# Designing a minibinder for a Mesocestoides corti dehydrogenase domain protein

The target is the lactate/malate dehydrogenase C-terminal domain-containing protein from Mesocestoides corti.

Target sequence: MVVDIMAYIAWRLSGFPRNRVFGIGTILESAAFRVSIGQKLSISPHTIEGCVLGEHGPNSVPIFSSVVCGSTRIRKVYPSFGTEKDNEGYEKIPENVDTNIRFINKHKGSCSWSLGLIVCHICEVILNDGNIILPLSTHAKVKSSENYSRFSTTNVPGIDKDIFISLPCLVNSNGVRGVMFQDLADDEKDKLYKSAKEIETLILSIDW

Starting binder sequence: SRAERLIEAFLKSGNKEDAGYALHDAMETIVLEEVSKNEKIRKKLAKIFGMSEEEFLEYVDDKVDEMDEAIEYFENN

The two are predicted to dock like this:
């Protein structure tokens, strides 16, 4: 949550357009999420696509419904993946993700991903005009802006707020080019809305 | 600008993990330093960080010192 609040404050004070201001978001949480899934499947995390969205912190939202291994969406083969009915215990990954992140922060260089390497990766993407998708903290409000509109939509009712929150951002040399639309499971939409509302409550409490 | 100097120095470093961490801390510190000048914002951030306002200002001062040391180190190495 602090990352999201700091990104909002930086945007408000800088006067920069919103595509040029973003927070590191949930990239570390997303990497830990993929590692946890890879461990349970006994495969390399590099073969797994999946992300964590929402507020940066313990109330982040792992998106199980969009996890892909190889070319196959896991829920297509295993519909209970990440639900409370999951006999393989994937629904407990959110607890492991938080624990793994805390362990990484205490033992620098002991894991596959570190904050320092993530920052370097983001810089390389921007400098090389990489056009990749990263879960970054970005301005969530939808507006008819000619400078920021190519993919700026969400299908989560009520997330269109004057906040910064981690969303799947398309990133190039202009910063956040847009937000990639994703179909989320209904419970994931609810969690993301709750996360957005918590961020909004804190932002609205700031006296400018 | 200070941000451009930070990015160039840290990306040229032979230790990319340490440079990337230092860059993130430095960027956050620049924002903290700027917002700490506004009393209303400072009070709210201190509460969010779980600190008194005095503890927050000392925290920001310490972060600025660390940032200045890191910039000098990476510019000289």
């Amino acid at each position: 949550m602090v990352v999201d609040i700091m990104a909002y404050i930086a945007w408000r004070l800088s006067g920069f357009p919103r595509n040029r201001v973003f927070g590191i978001g949930t990239i570390l949480e997303s990497a830990a999420f993929r590692v946890s899934i890879g461990q349970k499947l006994s495969i390399s995390p590099h073969t797994i696509e999946g992300c964590v969205l929402g507020e940066h912190g313990p109330n982040s939202v792992p998106i199980f419904s969009s996890v892909v291994c190889g070319s196959t969406r896991i829920r297509k083969v295993y519909p209970s993946f990440g639900t409370e009915k999951d006999n393989e215990g994937y629904e407990k990954i959110p607890e492991n993700v938080d624990t793994n992140i805390r362990f990484i922060n205490k033992h620098k260089g002991s894991c596959s991903w570190s904050l320092g390497l993530i920052v370097c990766h983001i810089c390389e993407v921007i400098l090389n005009d990489g056009n990749i998708i990263l879960p970054l903290s970005t301005h969530a409000k939808v507006k008819s802006s000619e400078n920021y509109s190519r993919f700026s939509t969400t299908n989560v009712p009520g997330i269109d707020k004057d906040i910064f929150i981690s969303l799947p951002c398309l990133v190039n040399s202009n910063g956040v080019r847009g937000v990639m639309f994703q179909d989320l499971a209904d419970d994931e939409k609810d969690k993301l809305y709750k996360s957005a509302k918590e961020i909004e409550t804190l932002i609205l409490s700031i006296d400018w | 600008s200070r941000a451009e100097r930070l990015i160039e120095a840290f990306l040229k470093s032979g230790n990319k993990e340490d440079a990337g961490y230092a860059l993130h801390d430095a960027m956050e510190t620049i924002v903290l330093e700027e917002v700490s000048k506004n009393e209303k914002i400072r009070k709210k951030l201190a509460k969010i960080f779980g600190m008194s306002e005095e503890e927050f200002l000392e925290y920001v001062d310490d972060k600025v010192d660390e940032m200045d040391e890191a910039i000098e180190y990476f510019e000289n190495n």

All structures and binding outcomes here are computed predictions, and none has been measured.

## Variant 1

Q: What does changing aspartate 65 to lysine, in the binder's fourth helix, do?

A: Predicted binding is essentially unchanged. Neither side chain keeps a steady contact with the target, which probably explains why reversing the charge matters so little. The starting design remains the current lead.

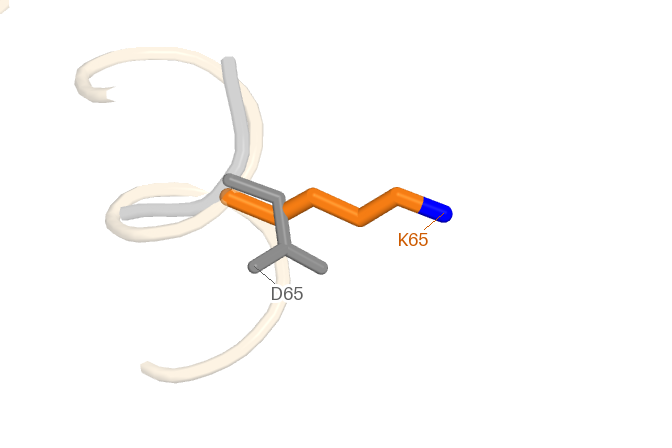
Asp65 to lysine, with no target residue close enough to draw; close-ups show old side chains in gray, new ones in orange and target residues in blue. Here and below, any dashes link polar atoms that lie close in one sampled model; the text follows the consensus of the predictions, so the two can differ.

## Variant 2

Q: How does the binder fare with tyrosine 21 to glutamine, leucine 23 to tryptophan and histidine 24 to leucine, all in helix 2?

A: It comes out far behind in the prediction and is dropped. In the current lead, Tyr21 rests on target Leu115, His24 on Leu115 and Val119, and Leu23 grazes Val119 and Cys123. The variant cannot be placed reliably. Removing the rings from this hydrophobic patch may hurt, as may tryptophan's bulk, but the effects cannot be separated.

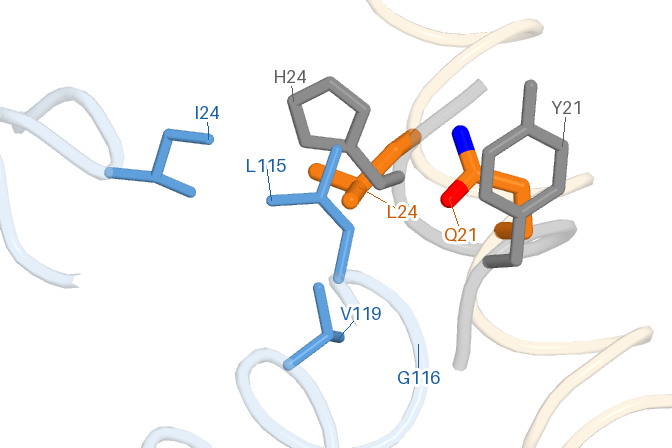
His24 to leucine and Tyr21 to glutamine, with target Ile24, Leu115, Gly116 and Val119.

## Variant 3

Q: What follows from leucine 11 to alanine in helix 1, with leucine 23 to methionine and histidine 24 to glycine in helix 2?

A: Predicted binding is reduced, so the current lead stays. Binder Leu11 only brushes target Leu127, and Leu23 is similarly peripheral, whereas His24 lies against target Leu115 and Val119. No dependable complex emerges after the changes. Glycine removes that packing side chain and tends to loosen helices, making it a plausible but unproven cause.

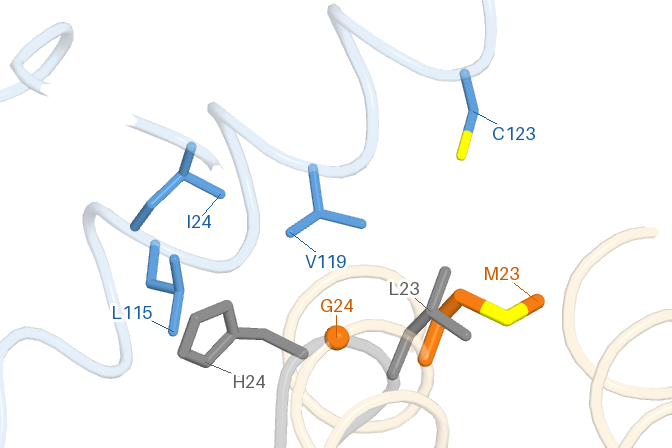
His24 to glycine and Leu23 to methionine, with target Ile24, Leu115, Val119 and Cys123.

## Variant 4

Q: Does lysine 12 to arginine, in helix 1, matter?

A: The prediction is about level, and the change is not kept. Both residues are positively charged, and neither engages the target consistently.

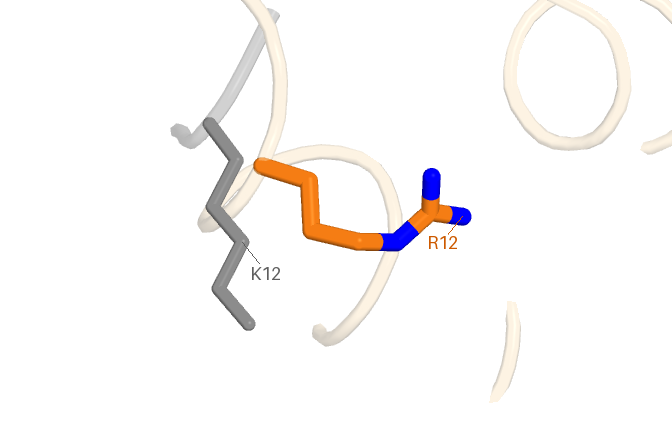
Lys12 to arginine, with no target residue near enough to show.

## Variant 5

Q: What about leucine 11 to valine, also in helix 1?

A: Predicted binding holds steady, and the current lead stands. The shorter valine gives up a faint contact with target Leu127. Elsewhere, binder Glu17 gains a salt bridge to target Lys108 and binder Val31 meets target Ile9, without a net benefit.

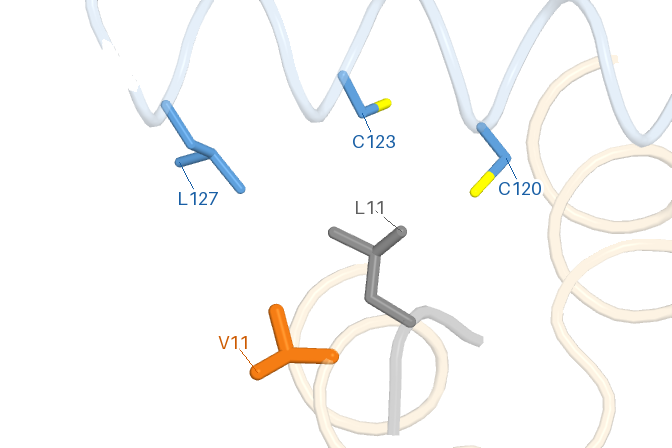
Leu11 to valine, with target Cys120, Cys123 and Leu127.

## Variant 6

Q: What is the effect of lysine 40 to asparagine in helix 3?

A: The variant roughly ties in the prediction and is set aside. Binder Lys40 lies against target Asp207 and forms a salt bridge with it. Neutral asparagine keeps the contact without the bridge, suggesting that this charge pair contributes little.

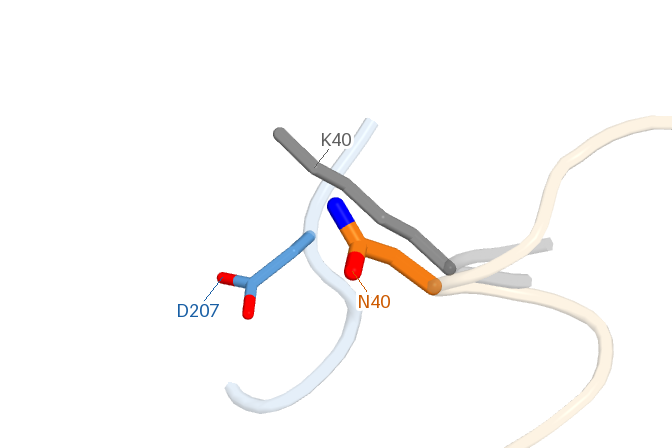
Lys40 to asparagine, beside target Asp207.

## Variant 7

Q: How does isoleucine 41 to valine, in helix 3, compare?

A: Predicted binding is about the same, so isoleucine stays. Valine retains the contact with target Trp208 and adds Ile206, while binder Lys40 loses its salt bridge to Asp207. This hydrophobic spot seems to tolerate a smaller side chain.

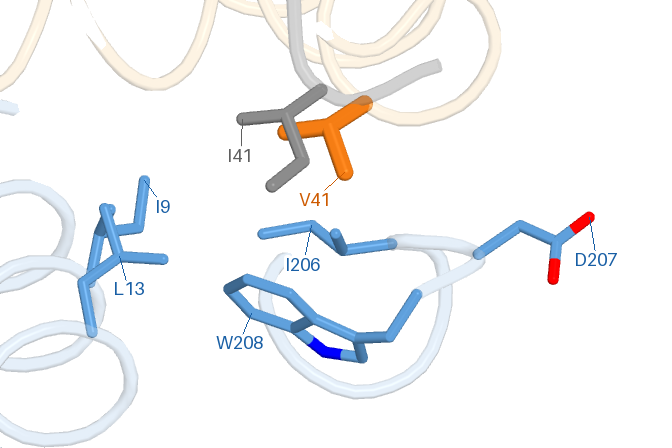
Ile41 to valine, with target Ile9, Leu13, Ile206, Asp207 and Trp208.

## Variant 8

Q: What happens with leucine 32 to histidine in helix 2, plus lysine 40 to tyrosine and lysine 44 to methionine in helix 3?

A: Predicted binding is sharply reduced, and the set is discarded. In the current lead, Leu32 covers target Met6, Lys40 pairs with target Asp207, and Lys44 hydrogen-bonds to target Ser205. The variant's position on the target is uncertain. Histidine is more polar than leucine, and methionine cannot donate lysine's hydrogen bond. Either could matter, and although position 40 tolerates losing its charge, tyrosine might still fit poorly.

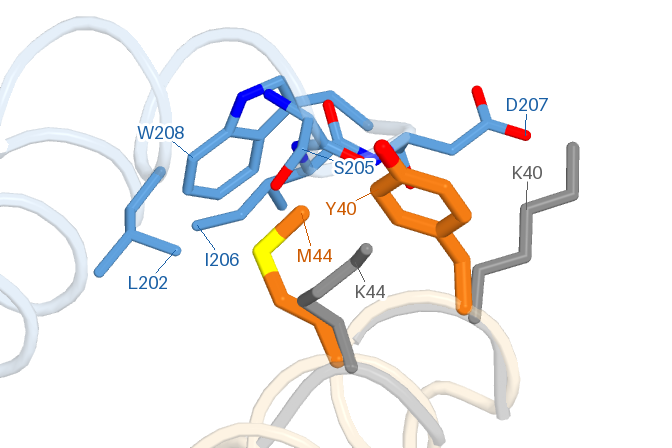
Lys44 to methionine and Lys40 to tyrosine, laid onto the earlier design's pose, with target Leu202, Ser205, Ile206, Asp207 and Trp208.

## Variant 9

Q: Where does lysine 16 to glutamate, in helix 2, leave the design?

A: It falls behind in the prediction and is not adopted. Binder Lys16 only skims target Gly116 and Cys120, yet the glutamate version has no reliable modelled placement. Those light contacts do not explain the loss; repulsion from nearby target Glu124 is one possibility.

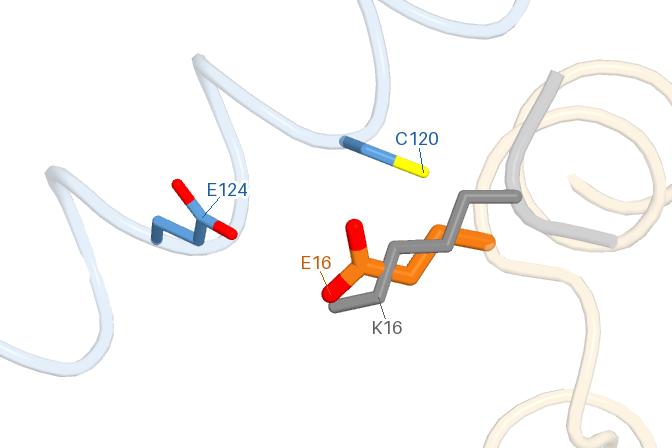
Lys16 to glutamate, with target Cys120 and Glu124.

## Variant 10

Q: What does isoleucine 41 to leucine, in helix 3, do?

A: Predicted binding is improved, and this variant becomes the current lead. Both side chains rest on target Trp208, and the salt bridge from binder Lys40 to Asp207 disappears, so the contacts do not explain the gain. Unlike isoleucine and valine, leucine does not branch next to the backbone, which may suit the helix or its fit against tryptophan.

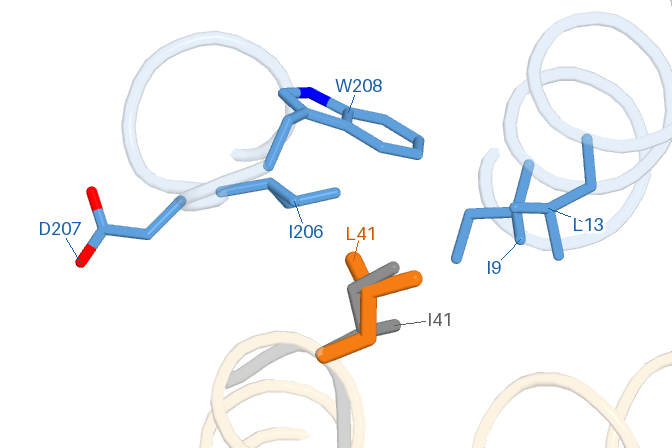
Ile41 to leucine, with target Ile9, Leu13, Ile206, Asp207 and Trp208.

## Variant 11

Q: How does valine 31 to tryptophan, in helix 2, fare?

A: It comes out far behind in the prediction, so valine stays. Valine sits against target Met6 and Ala10. Tryptophan keeps both, adds Ile9 and hydrogen-bonds to the Met6 backbone. Other contacts rearrange: binder Leu45 leaves target Ile9, Glu17 trades target Trp113 for a hydrogen bond to Ser114, Tyr21 shifts from target Ser112 to Gly116, and Glu28 meets target Met6. The large ring may push the binder out of its preferred seating despite these new contacts.

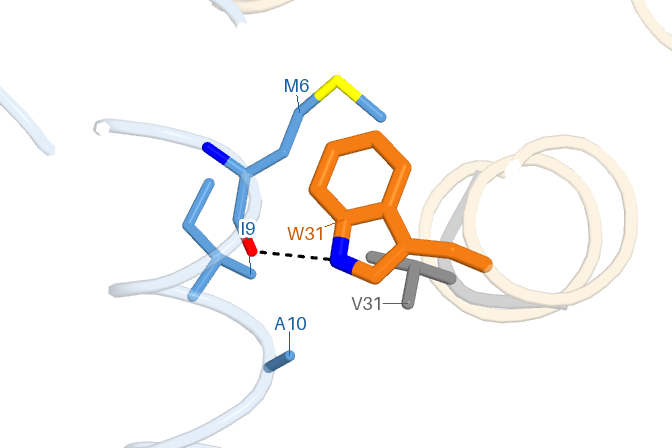
Val31 to tryptophan, with target Met6, Ile9 and Ala10.

## Variant 12

Q: What comes of glutamate 17 to leucine in helix 2?

A: Predicted binding is reduced, and the current lead stands. Glutamate lies along target Trp113, Gly116 and Leu117. Leucine loses Gly116 but keeps the others, while binder His24 gains target Ile24. Hydrophobic neighbors might seem to invite leucine, but glutamate may offer packing through its carbon chain while leaving a charged tip in water.

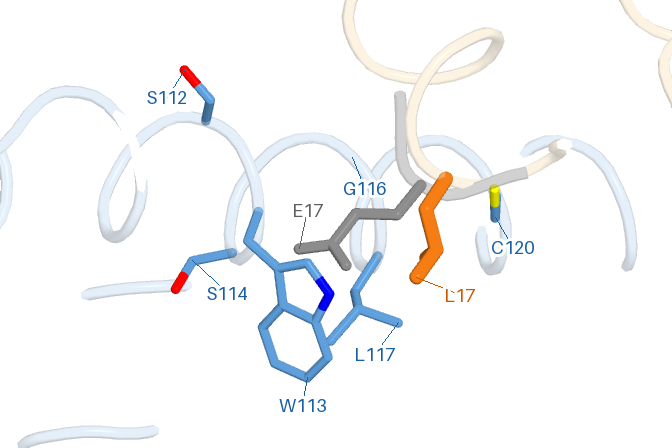
Glu17 to leucine, with target Ser112, Trp113, Ser114, Gly116, Leu117 and Cys120.

## Variant 13

Q: What results from glycine 20 to alanine and histidine 24 to tyrosine in helix 2, with asparagine 38 to arginine in the following loop?

A: The variant comes out ahead in the prediction, and all three changes enter the current lead. Gly20 only grazes target Gly116 and Val119, whereas alanine packs against Val119 and Cys120. Tyr24 keeps histidine's contacts with target Leu115 and Val119 and adds Ile24. Arg38 reaches target Leu13, where asparagine had no lasting contact. Binder Glu34 and Leu41 also meet Leu13, while Glu17 leaves target Trp113. Fuller coverage of hydrophobic surface is a likely explanation, though no single change can be credited.

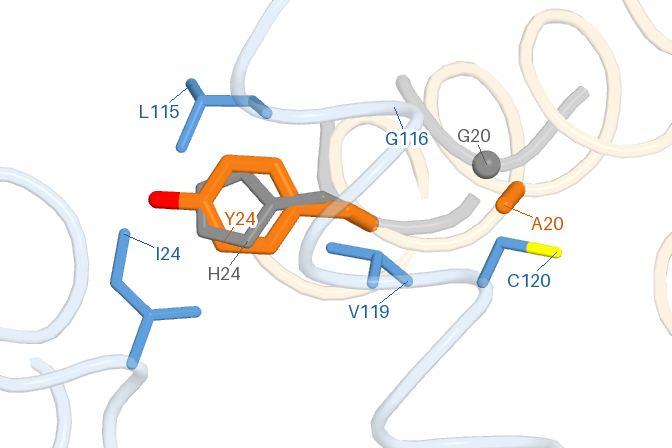
His24 to tyrosine and Gly20 to alanine, with target Ile24, Leu115, Gly116, Val119 and Cys120.

## Variant 14

Q: Does aspartate 68 to glutamate, in helix 4, make a difference?

A: Predicted binding is effectively unchanged, so aspartate stays. The charge is conserved, and neither side chain holds a contact with the target.

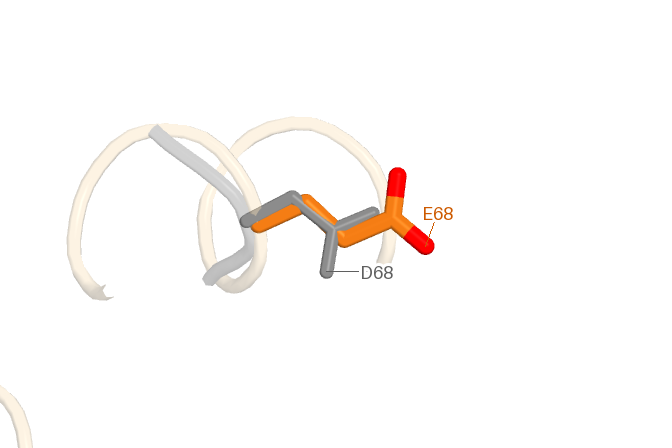
Asp68 to glutamate, with no target residue within drawing range.

## Variant 15

Q: What about leucine 11 to alanine in helix 1, with lysine 40 to glutamate and leucine 45 to asparagine in helix 3?

A: The design drops far behind in the prediction and is not kept. In the current lead, Leu11 brushes target Leu127, Leu45 rests on target Ile9, and Lys40 again forms its salt bridge to target Asp207. The variant finds no trustworthy placement. Glutamate could repel Asp207, asparagine suits Ile9 poorly, and alanine might weaken the binder's own packing; their shares are unknown.

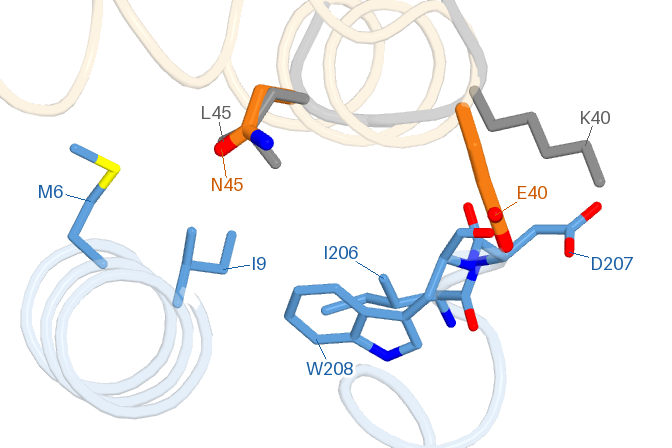
Lys40 to glutamate and Leu45 to asparagine, laid onto the earlier design's pose, with target Met6, Ile9, Ile206, Asp207 and Trp208.

## Variant 16

Q: What does leucine 6 to methionine, in the binder's first helix, do?

A: Predicted binding is improved, making this the current lead. Neither side chain touches the target steadily, so direct contacts offer no explanation. Flexible methionine may alter how the binder's helices settle together.

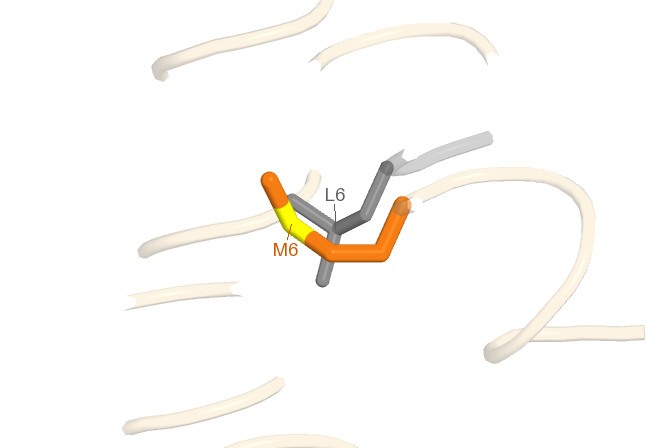
Binder Leu6 to methionine, with no target residue close enough to draw.

## The resulting design

The best design overall comes from variant 16 and carries Met6, Ala20, Tyr24, Arg38 and Leu41. It comes out far ahead of the start in the prediction, with a confidently modelled interface.

Final binder sequence: SRAERMIEAFLKSGNKEDAAYALYDAMETIVLEEVSKREKLRKKLAKIFGMSEEEFLEYVDDKVDEMDEAIEYFENN

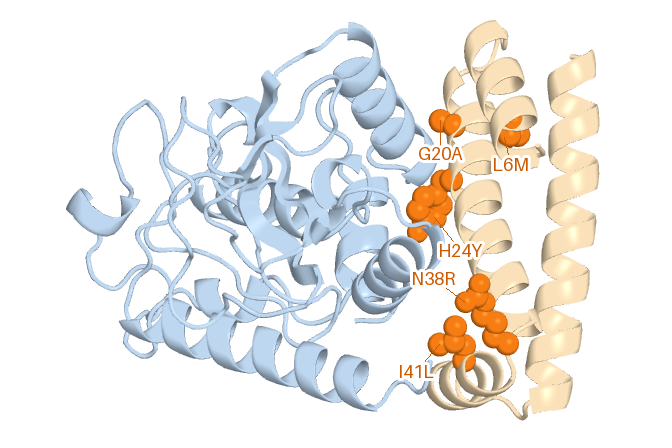
The final complex, with the target pale blue, the binder pale orange and side chains that differ from the start as orange spheres.

## What this target wants from a binder

The predictions favor close hydrophobic packing, mainly from binder helices 2 and 3. On the target surface formed by Ile24, Leu115, Val119 and Cys120, they favor small Ala20 beside aromatic Tyr21 and Tyr24, although these were never varied alone. Binder Phe10 adds cover over target Cys120 and Cys123, and glutamate is preferred to leucine at binder position 17, against target Leu117.

Along the target's first helix, binder Val31 meets Met6 and Ala10, Leu32 meets Met6, Leu45 meets Ile9, and Phe49 meets Val2. Target Leu13 is covered by the long side chains of binder Glu34 and Arg38, together with Leu41. That leucine also rests on target Trp208 and is favored over isoleucine or valine. Binder Lys44 hydrogen-bonds to target Ser205, while the salt bridge from Lys40 to Asp207 appears dispensable. Away from the interface, binder position 6 favors methionine over leucine.

The predictions argue against tryptophan at binder position 31 and glutamate at 16. Less certainly, because the evidence comes from combined changes, they discourage losing the rings at 21 and 24, placing polar residues at 32 or 45, putting an acid at 40, or giving up the hydrogen bond at 44.